# Side-chain changes in a minibinder against a DUF38 protein

The surface covered by the binder was mostly a stretch of β-strands, bordered by loops and by one face of a helix, where hydrophobic side chains lay among charged ones. It belonged to a DUF38 domain-containing protein from Caenorhabditis, and the binder was a helical protein of 86 residues. All structures and binding outcomes described here came from computation, and none was measured.

Target sequence: MRILIALCLVVSLVWSKDPKDSALQKARFILKKMDKALESRNLAQFLKMHDKNFQFQFCKTTGKSVSDLEHVLKTDPYLSQTVVSKHHVSGDPSIPLIEKVGEKQWSFKYDEYLMLKDNVVYRSQGSITFIDDGANSKIIYAEEKCPQKIF

Starting binder sequence: MEDEDKEYEEFEKINNEFGPPTGFILAFIKDVNEELGGKISEFLKMAKKVKSKDDLIEILEKLLKEEGLPEEHREIIKILISKLRQ

Backbone model:
Amino acid sequence: MRILIALCLVVSLVWSKDPKDSALQKARFILKKMDKALESRNLAQFLKMHDKNFQFQFCKTTGKSVSDLEHVLKTDPYLSQTVVSKHHVSGDPSIPLIEKVGEKQWSFKYDEYLMLKDNVVYRSQGSITFIDDGANSKIIYAEEKCPQKIF
Amino acid sequence: MEDEDKEYEEFEKINNEFGPPTGFILAFIKDVNEELGGKISEFLKMAKKVKSKDDLIEILEKLLKEEGLPEEHREIIKILISKLRQ
Repeated sequence: MRILIALCLVVSLVWSKDPKDSALQKARFILKKMDKALESRNLAQFLKMHDKNFQFQFCKTTGKSVSDLEHVLKTDPYLSQTVVSKHHVSGDPSIPLIEKVGEKQWSFKYDEYLMLKDNVVYRSQGSITFIDDGANSKIIYAEEKCPQKIF
Repeated sequence: MEDEDKEYEEFEKINNEFGPPTGFILAFIKDVNEELGGKISEFLKMAKKVKSKDDLIEILEKLLKEEGLPEEHREIIKILISKLRQ
């Protein structure tokens, strides 16, 4: 009985993820899905990742709905020409990997690299806030700095 | 998980030390390695040790010789080599 109870506690600790670690896993999954959708130009898949009331502040464009995001994606010459997209949770050790910012709401900073059809590589940085509702995580807010040509 | 976070921190250090586009190339090689089930892990290790753009070119040229590398990745690698030589 005591060995079984001790094993259950150990298994619970090993299998019971820290909420922050679980949220970070979801953040990485969101970024990989974003890269895949952008590289394949799967607009429907990309838009589906966002809440219908998604709000954003990109370089020169703001919006307050997924419909506004759709308009940006269809008219932005950079995103429509992307052939390689790499987004990662920020590697800056001076900032937290992820923060809880509300009920089921998490925010993280990311680095972005985009290579376009003209072979130019751009870098940007931004943040994403998502709501984790169990199986259905949705992006509810994002902001992103102006991309800079780096290669 | 923790290893992945530490890896991107390491990439950022390398990118800051040797300049762009090193961070992009490291991220690209990492993603290709994951896609191939770890087949090119040695190239990722070599890329983390680069000290010049000539080192990056050498690594990418050797990577082009790998069997089973998807053609779309080969095309990107050729572009990266060309840009590094400019």

Each mutant carried one change and was compared with the parent, meaning the best design up to that point. The starting binder was the first parent.

## Helix 2 and the neighbouring contacts of helix 1

The first mutant carried E34->M in helix 2 of the binder, where the glutamate had formed a salt bridge with target K32. The change was predicted to be harmful. Methionine made no lasting contact with the target, probably because a neutral side chain had little to offer the lysine's positive charge.

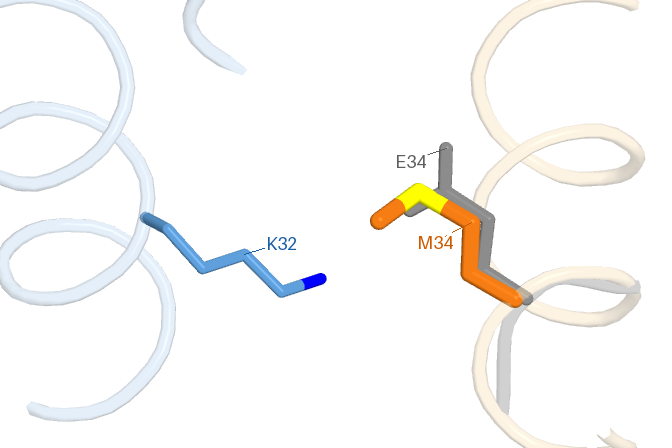
Binder change E34->M near target K32, with the old side chain in gray, the new one in orange and target residues in blue. The close-ups each come from a single predicted structure, whose polar contacts are dashed; the description keeps to bonds found in a majority of the models.

F24->Y added a hydroxyl to a helix 2 ring that had nestled among target V84, K86, Y113, M115 and V121. The predicted loss was large, and the mutant could not be placed reliably on the target. The largely nonpolar site may have had neither room nor a hydrogen-bonding partner for the hydroxyl.

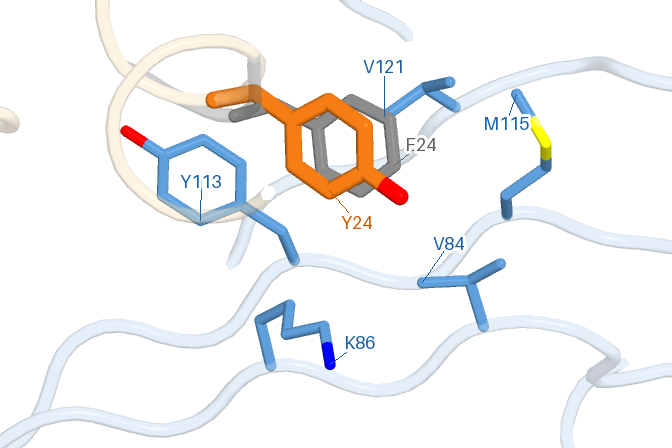
F24->Y laid onto the parent's pose, with target V84, K86, Y113, M115 and V121.

In helix 1, E9->A shortened a side chain that had rested against target P93. This was predicted to be harmless, though it brought no gain and was not kept. Alanine touched target G91 instead. Elsewhere, binder E4 lost its packing and salt bridge with target R28, while binder D31 no longer lay close to the like-charged target D35. These shifts may have offset one another.

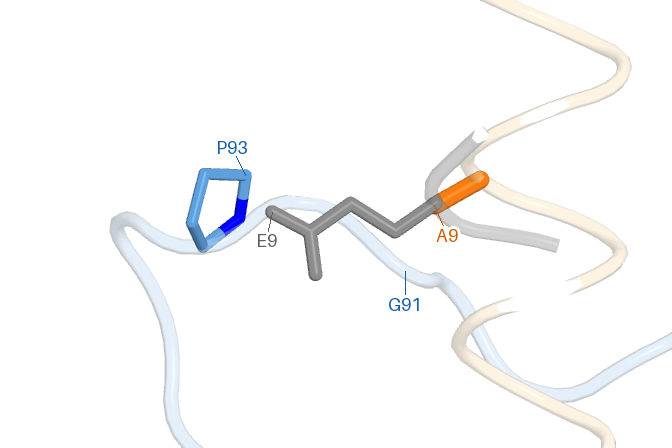
E9->A beside target G91 and P93.

A27->R put a long, positive side chain in helix 2, where alanine had sat against target K86. Computed binding went down sharply. The arginine lay against target H88 and Y113 instead of K86, and binder I79 gained contact with target M115. Extra bulk, together with a positive charge near the lysine, probably outweighed these additions.

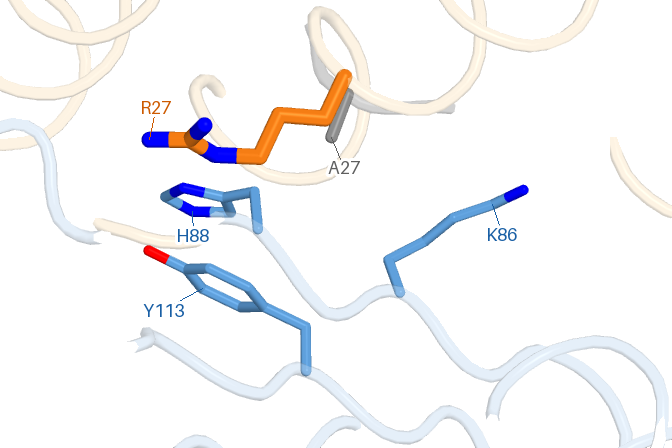
A27->R with target K86, H88 and Y113.

F24->N exchanged the binder ring lodged between target V84, M115 and their neighbours for a small amide. The modelled interface deteriorated greatly, and no dependable binding position emerged. Asparagine presumably left much of the site unfilled while bringing polar atoms into hydrophobic surroundings.

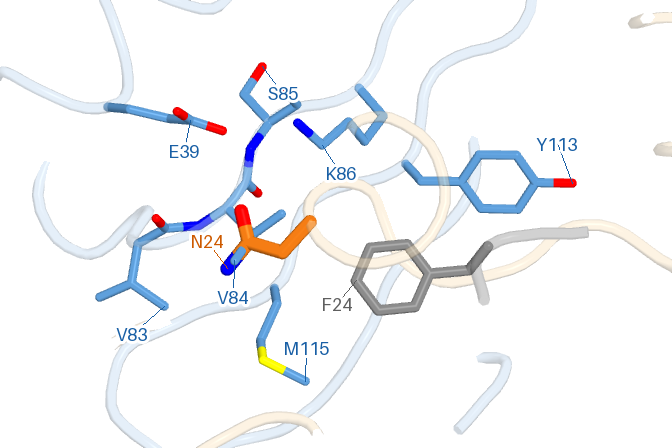
F24->N laid onto the parent's pose, with target residues including V84, K86, Y113 and M115.

E9->D kept the charge of the binder glutamate that touched target P93 but removed one methylene group. The result was a predicted loss. Aspartate only grazed target G91. Since alanine had been tolerated, shortness alone was not the explanation; a charge held closer to the backbone, or aspartate's weaker tendency to form helices, may have been responsible.

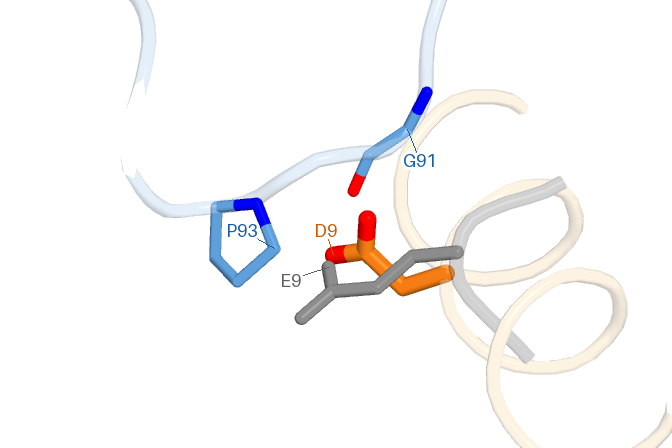
E9->D beside target G91 and P93.

E12->Q neutralized a helix 1 glutamate that had formed a salt bridge with target R123 while lying near the negative target D111. Computed binding went down. Glutamine held no steady contact, and packing was also lost between binder E4 and target R28 and between binder D5 and target L97. Attraction to the arginine had apparently been worth more than relief from the nearby like charge.

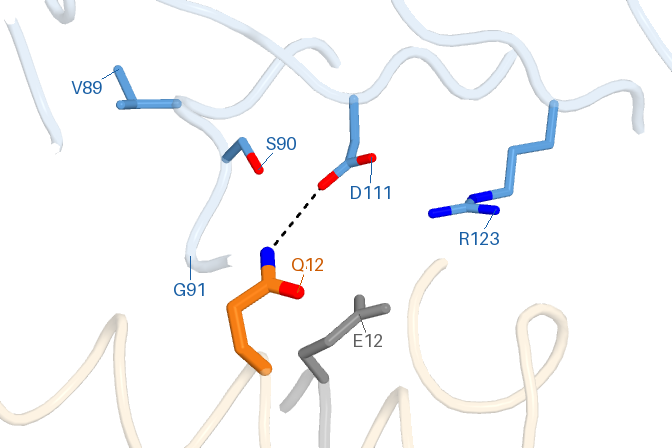
E12->Q with target residues including D111 and R123.

A27->E placed a negative side chain at the binder position where alanine met target K86. It was predicted to be harmful, although less so than arginine. Glutamate lay against target K86 and H88 without forming a salt bridge, and the easing of the like-charge approach between binder D31 and target D35 did not make up the loss. With both charges disfavored, this position seemed to suit a small, neutral residue.

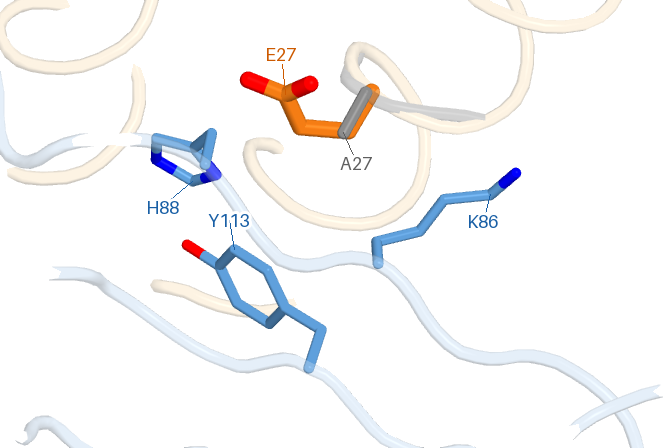
A27->E with target K86, H88 and Y113.

## Helix 5 and the hydrophobic patch

Binder K83, in helix 5, had hydrogen-bonded to the backbone of target N119 and F151 and also lain against F151. Changing it with K83->Y brought a large predicted loss, leaving the mutant's placement uncertain. A rigid aromatic ring probably could not reproduce the way the flexible lysine delivered its amino group to those backbone atoms.

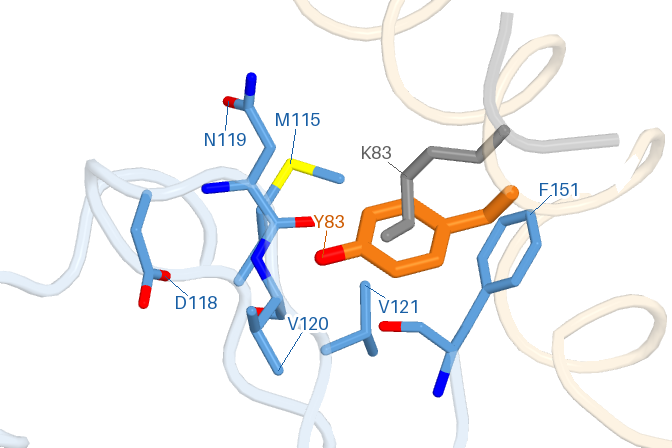
K83->Y laid onto the parent's pose, with target residues including M115, N119 and F151.

F24->E introduced a carboxylate where the binder's phenyl ring had contacted target V84, K86, Y113, M115 and V121. Computed binding fell steeply, again without a trustworthy model of the complex. Burying a charge is costly, and the nearby lysine evidently did not compensate. Taken with tyrosine and asparagine, this suggested that the site needed a wholly nonpolar group of about phenylalanine's size.

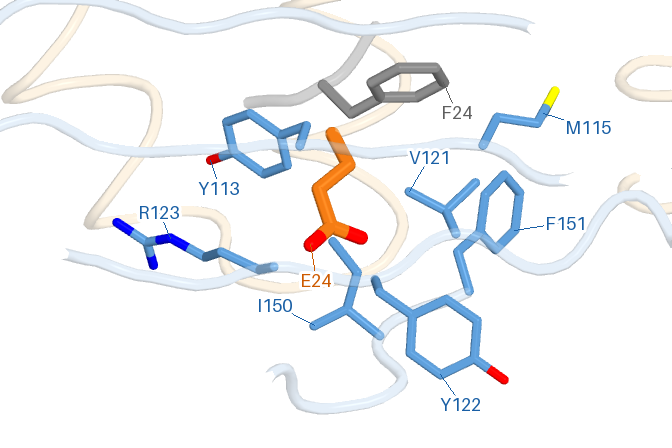
F24->E laid onto the parent's pose, with target residues including Y113, M115, V121 and F151.

K83->L substituted a branched hydrocarbon for the binder lysine that bonded to the backbone of target N119 and F151. The modelled interface deteriorated, though less than with tyrosine. Leucine preserved the packing against F151 but could not donate the side-chain hydrogen bonds, which suggested that the lysine's polar tip mattered as well as its carbon chain.

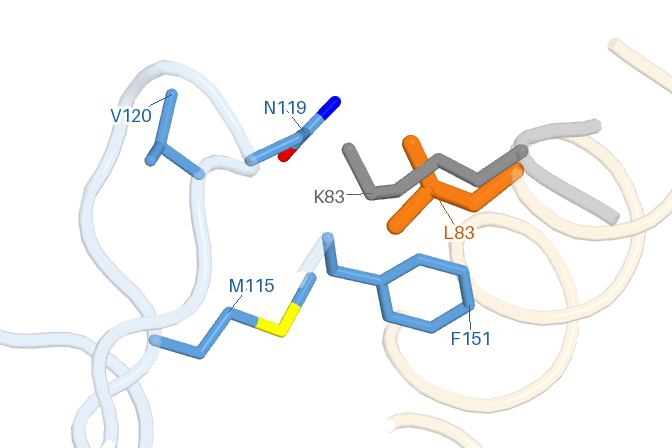
K83->L with target M115, N119, V120 and F151.

## Helix 1 and the target's helical face

Y8->T replaced a large helix 1 side chain, which had leaned on target H88, with a small hydroxyl-bearing one. The change was predicted to be helpful, and this mutant became the parent. Threonine hydrogen-bonded to target R28. Farther away, binder P20 gained contact with target R123, and binder I25 with target F151. Removing the ring may have let the binder settle differently, so the benefit need not have come from the hydrogen bond alone.

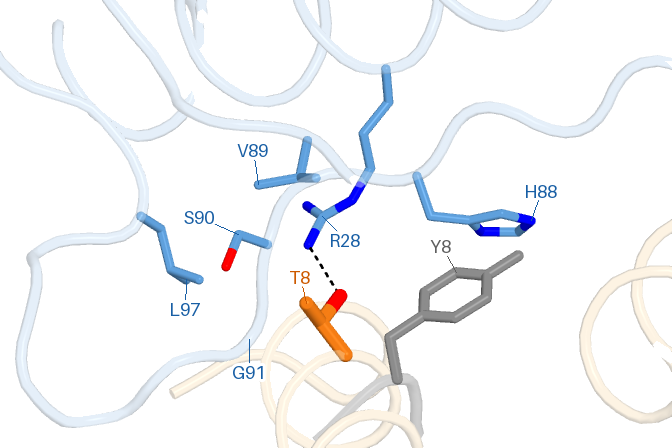
Y8->T with target residues including R28, H88 and L97.

In this parent, binder D5 formed a salt bridge with target R28, touched target L97 and lay near the like-charged target D21. Lengthening it with D5->E gave a predicted loss. Glutamate kept only the L97 contact, and a like-charge approach between binder K30 and target K32 also disappeared. The extra methylene probably moved the carboxylate out of position for R28, at a cost greater than the repulsion relieved.

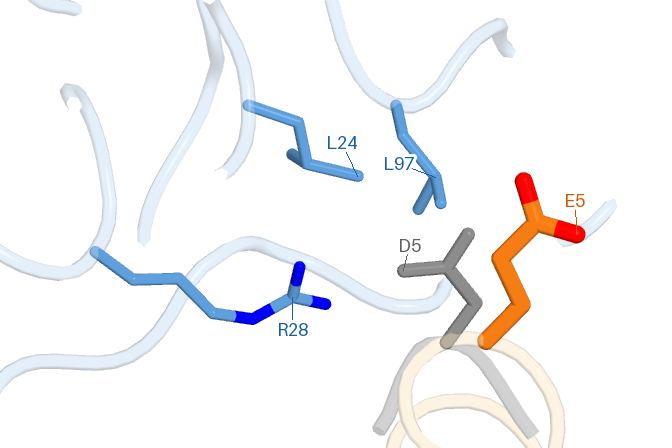
D5->E with target L24, R28 and L97.

E9->A was then tried in the parent containing T8, where the binder glutamate only brushed target G91. This time computed binding went down. Alanine brushed G91 much as before, but binder I25 lost its contact with target F151. The local contacts did not explain the difference, which showed that a change tolerated in one parent could be costly in another.

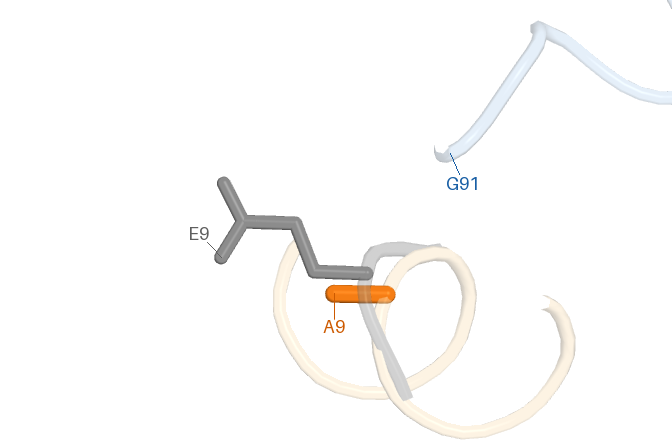
E9->A beside target G91.

E2->D shortened an acidic residue near the binder's N-terminus that had no persistent contact with the target. It was predicted to be harmful. Aspartate made no such contact either, so the interface offered no clear reason.

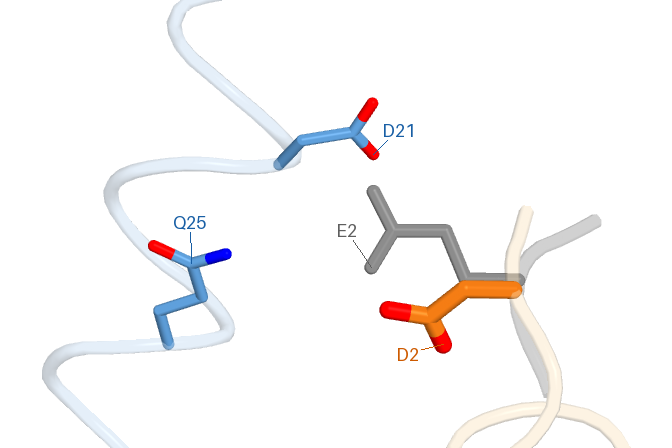
E2->D with target D21 and Q25.

## Positions beside the interface

F18->N replaced an aromatic residue late in binder helix 1 that had not held any contact with the target. The modelled interface improved greatly, and the mutant became the parent, retaining T8. Asparagine also stayed clear of the target, but the contacts of helix 1 were rearranged. Binder E12 gained a salt bridge with target R28, binder E9 met target L97, and binder T8 now rested against R28 instead of hydrogen-bonding to it. Binder E4 lost its packing with R28, and binder D5 its salt bridge. The effect was presumably indirect: asparagine often suits the end of a helix and may have altered how this one was presented.

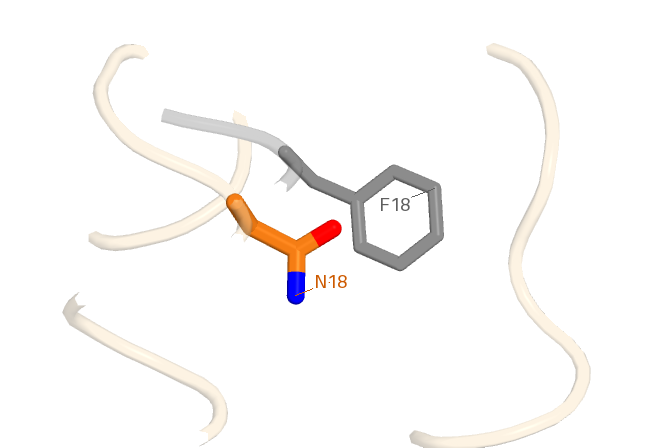
F18->N, with the old binder laid onto the new pose and no target residue close enough to be drawn.

E72->K reversed the charge of a helix 5 residue with no regular target partner. The outcome was a predicted loss, and the change was discarded. Lysine found no partner either. Binder L80 gained contact with target F151, but binder E9, N16 and P20 lost their contacts with target L97, D92 and R123, respectively. A more positive binder may have been less suited to this arginine- and lysine-bearing surface, although the contacts did not establish the cause.

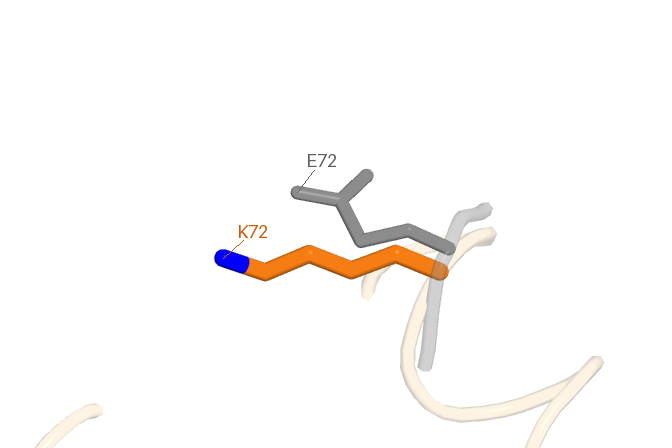
E72->K, with no target residue close enough to be drawn.

## The complex and the target's preferences

The best design carried Y8->T and F18->N. Its computed binding was far better than that of the starting binder, and its interface was modelled with confidence.

Final binder sequence: MEDEDKETEEFEKINNENGPPTGFILAFIKDVNEELGGKISEFLKMAKKVKSKDDLIEILEKLLKEEGLPEEHREIIKILISKLRQ

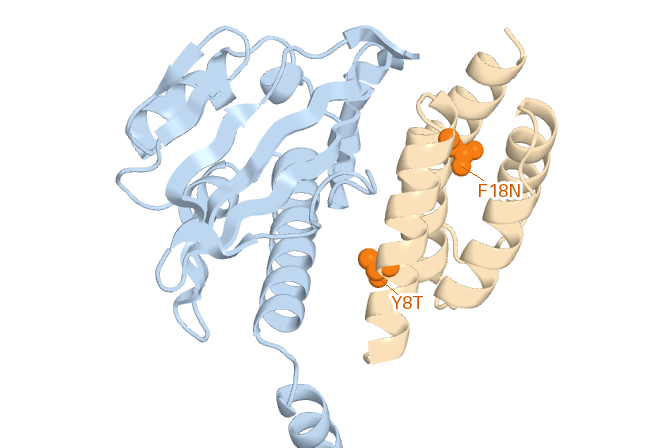
The whole final complex, with the target in pale blue, the binder in pale orange and the side chains that differ from the start as orange spheres.

The predictions favored phenylalanine at binder position 24, seated among target V84, K86, Y113, M115 and V121, with a small alanine at position 27 against target K86. They favored lysine at binder position 83, able both to lie along target F151 and to hydrogen-bond to the backbone of N119 and F151. Binder P21, I25 and L84 also surrounded F151, and binder I76 and I79 extended the nonpolar contact, though these positions were never varied.

Around this core, the predictions favored acidic residues facing the target's positive charges. In the final model, binder E12 paired with target R28, and binder D31 with target K32 and K86. Keeping binder D5, E9 and E34 was also preferred in the parents where each was tested. Threonine was favored over tyrosine at binder position 8, and asparagine over phenylalanine at position 18, even without a direct contact there.

The changes to avoid, by these predictions, were polar or charged groups at binder position 24, long charged side chains at 27, loss of the amino group at 83, and removal of the negative charge at 12 or 34. Even exchanges between aspartate and glutamate in helix 1 were disfavored, so matching a residue's charge was not enough to preserve its predicted contribution.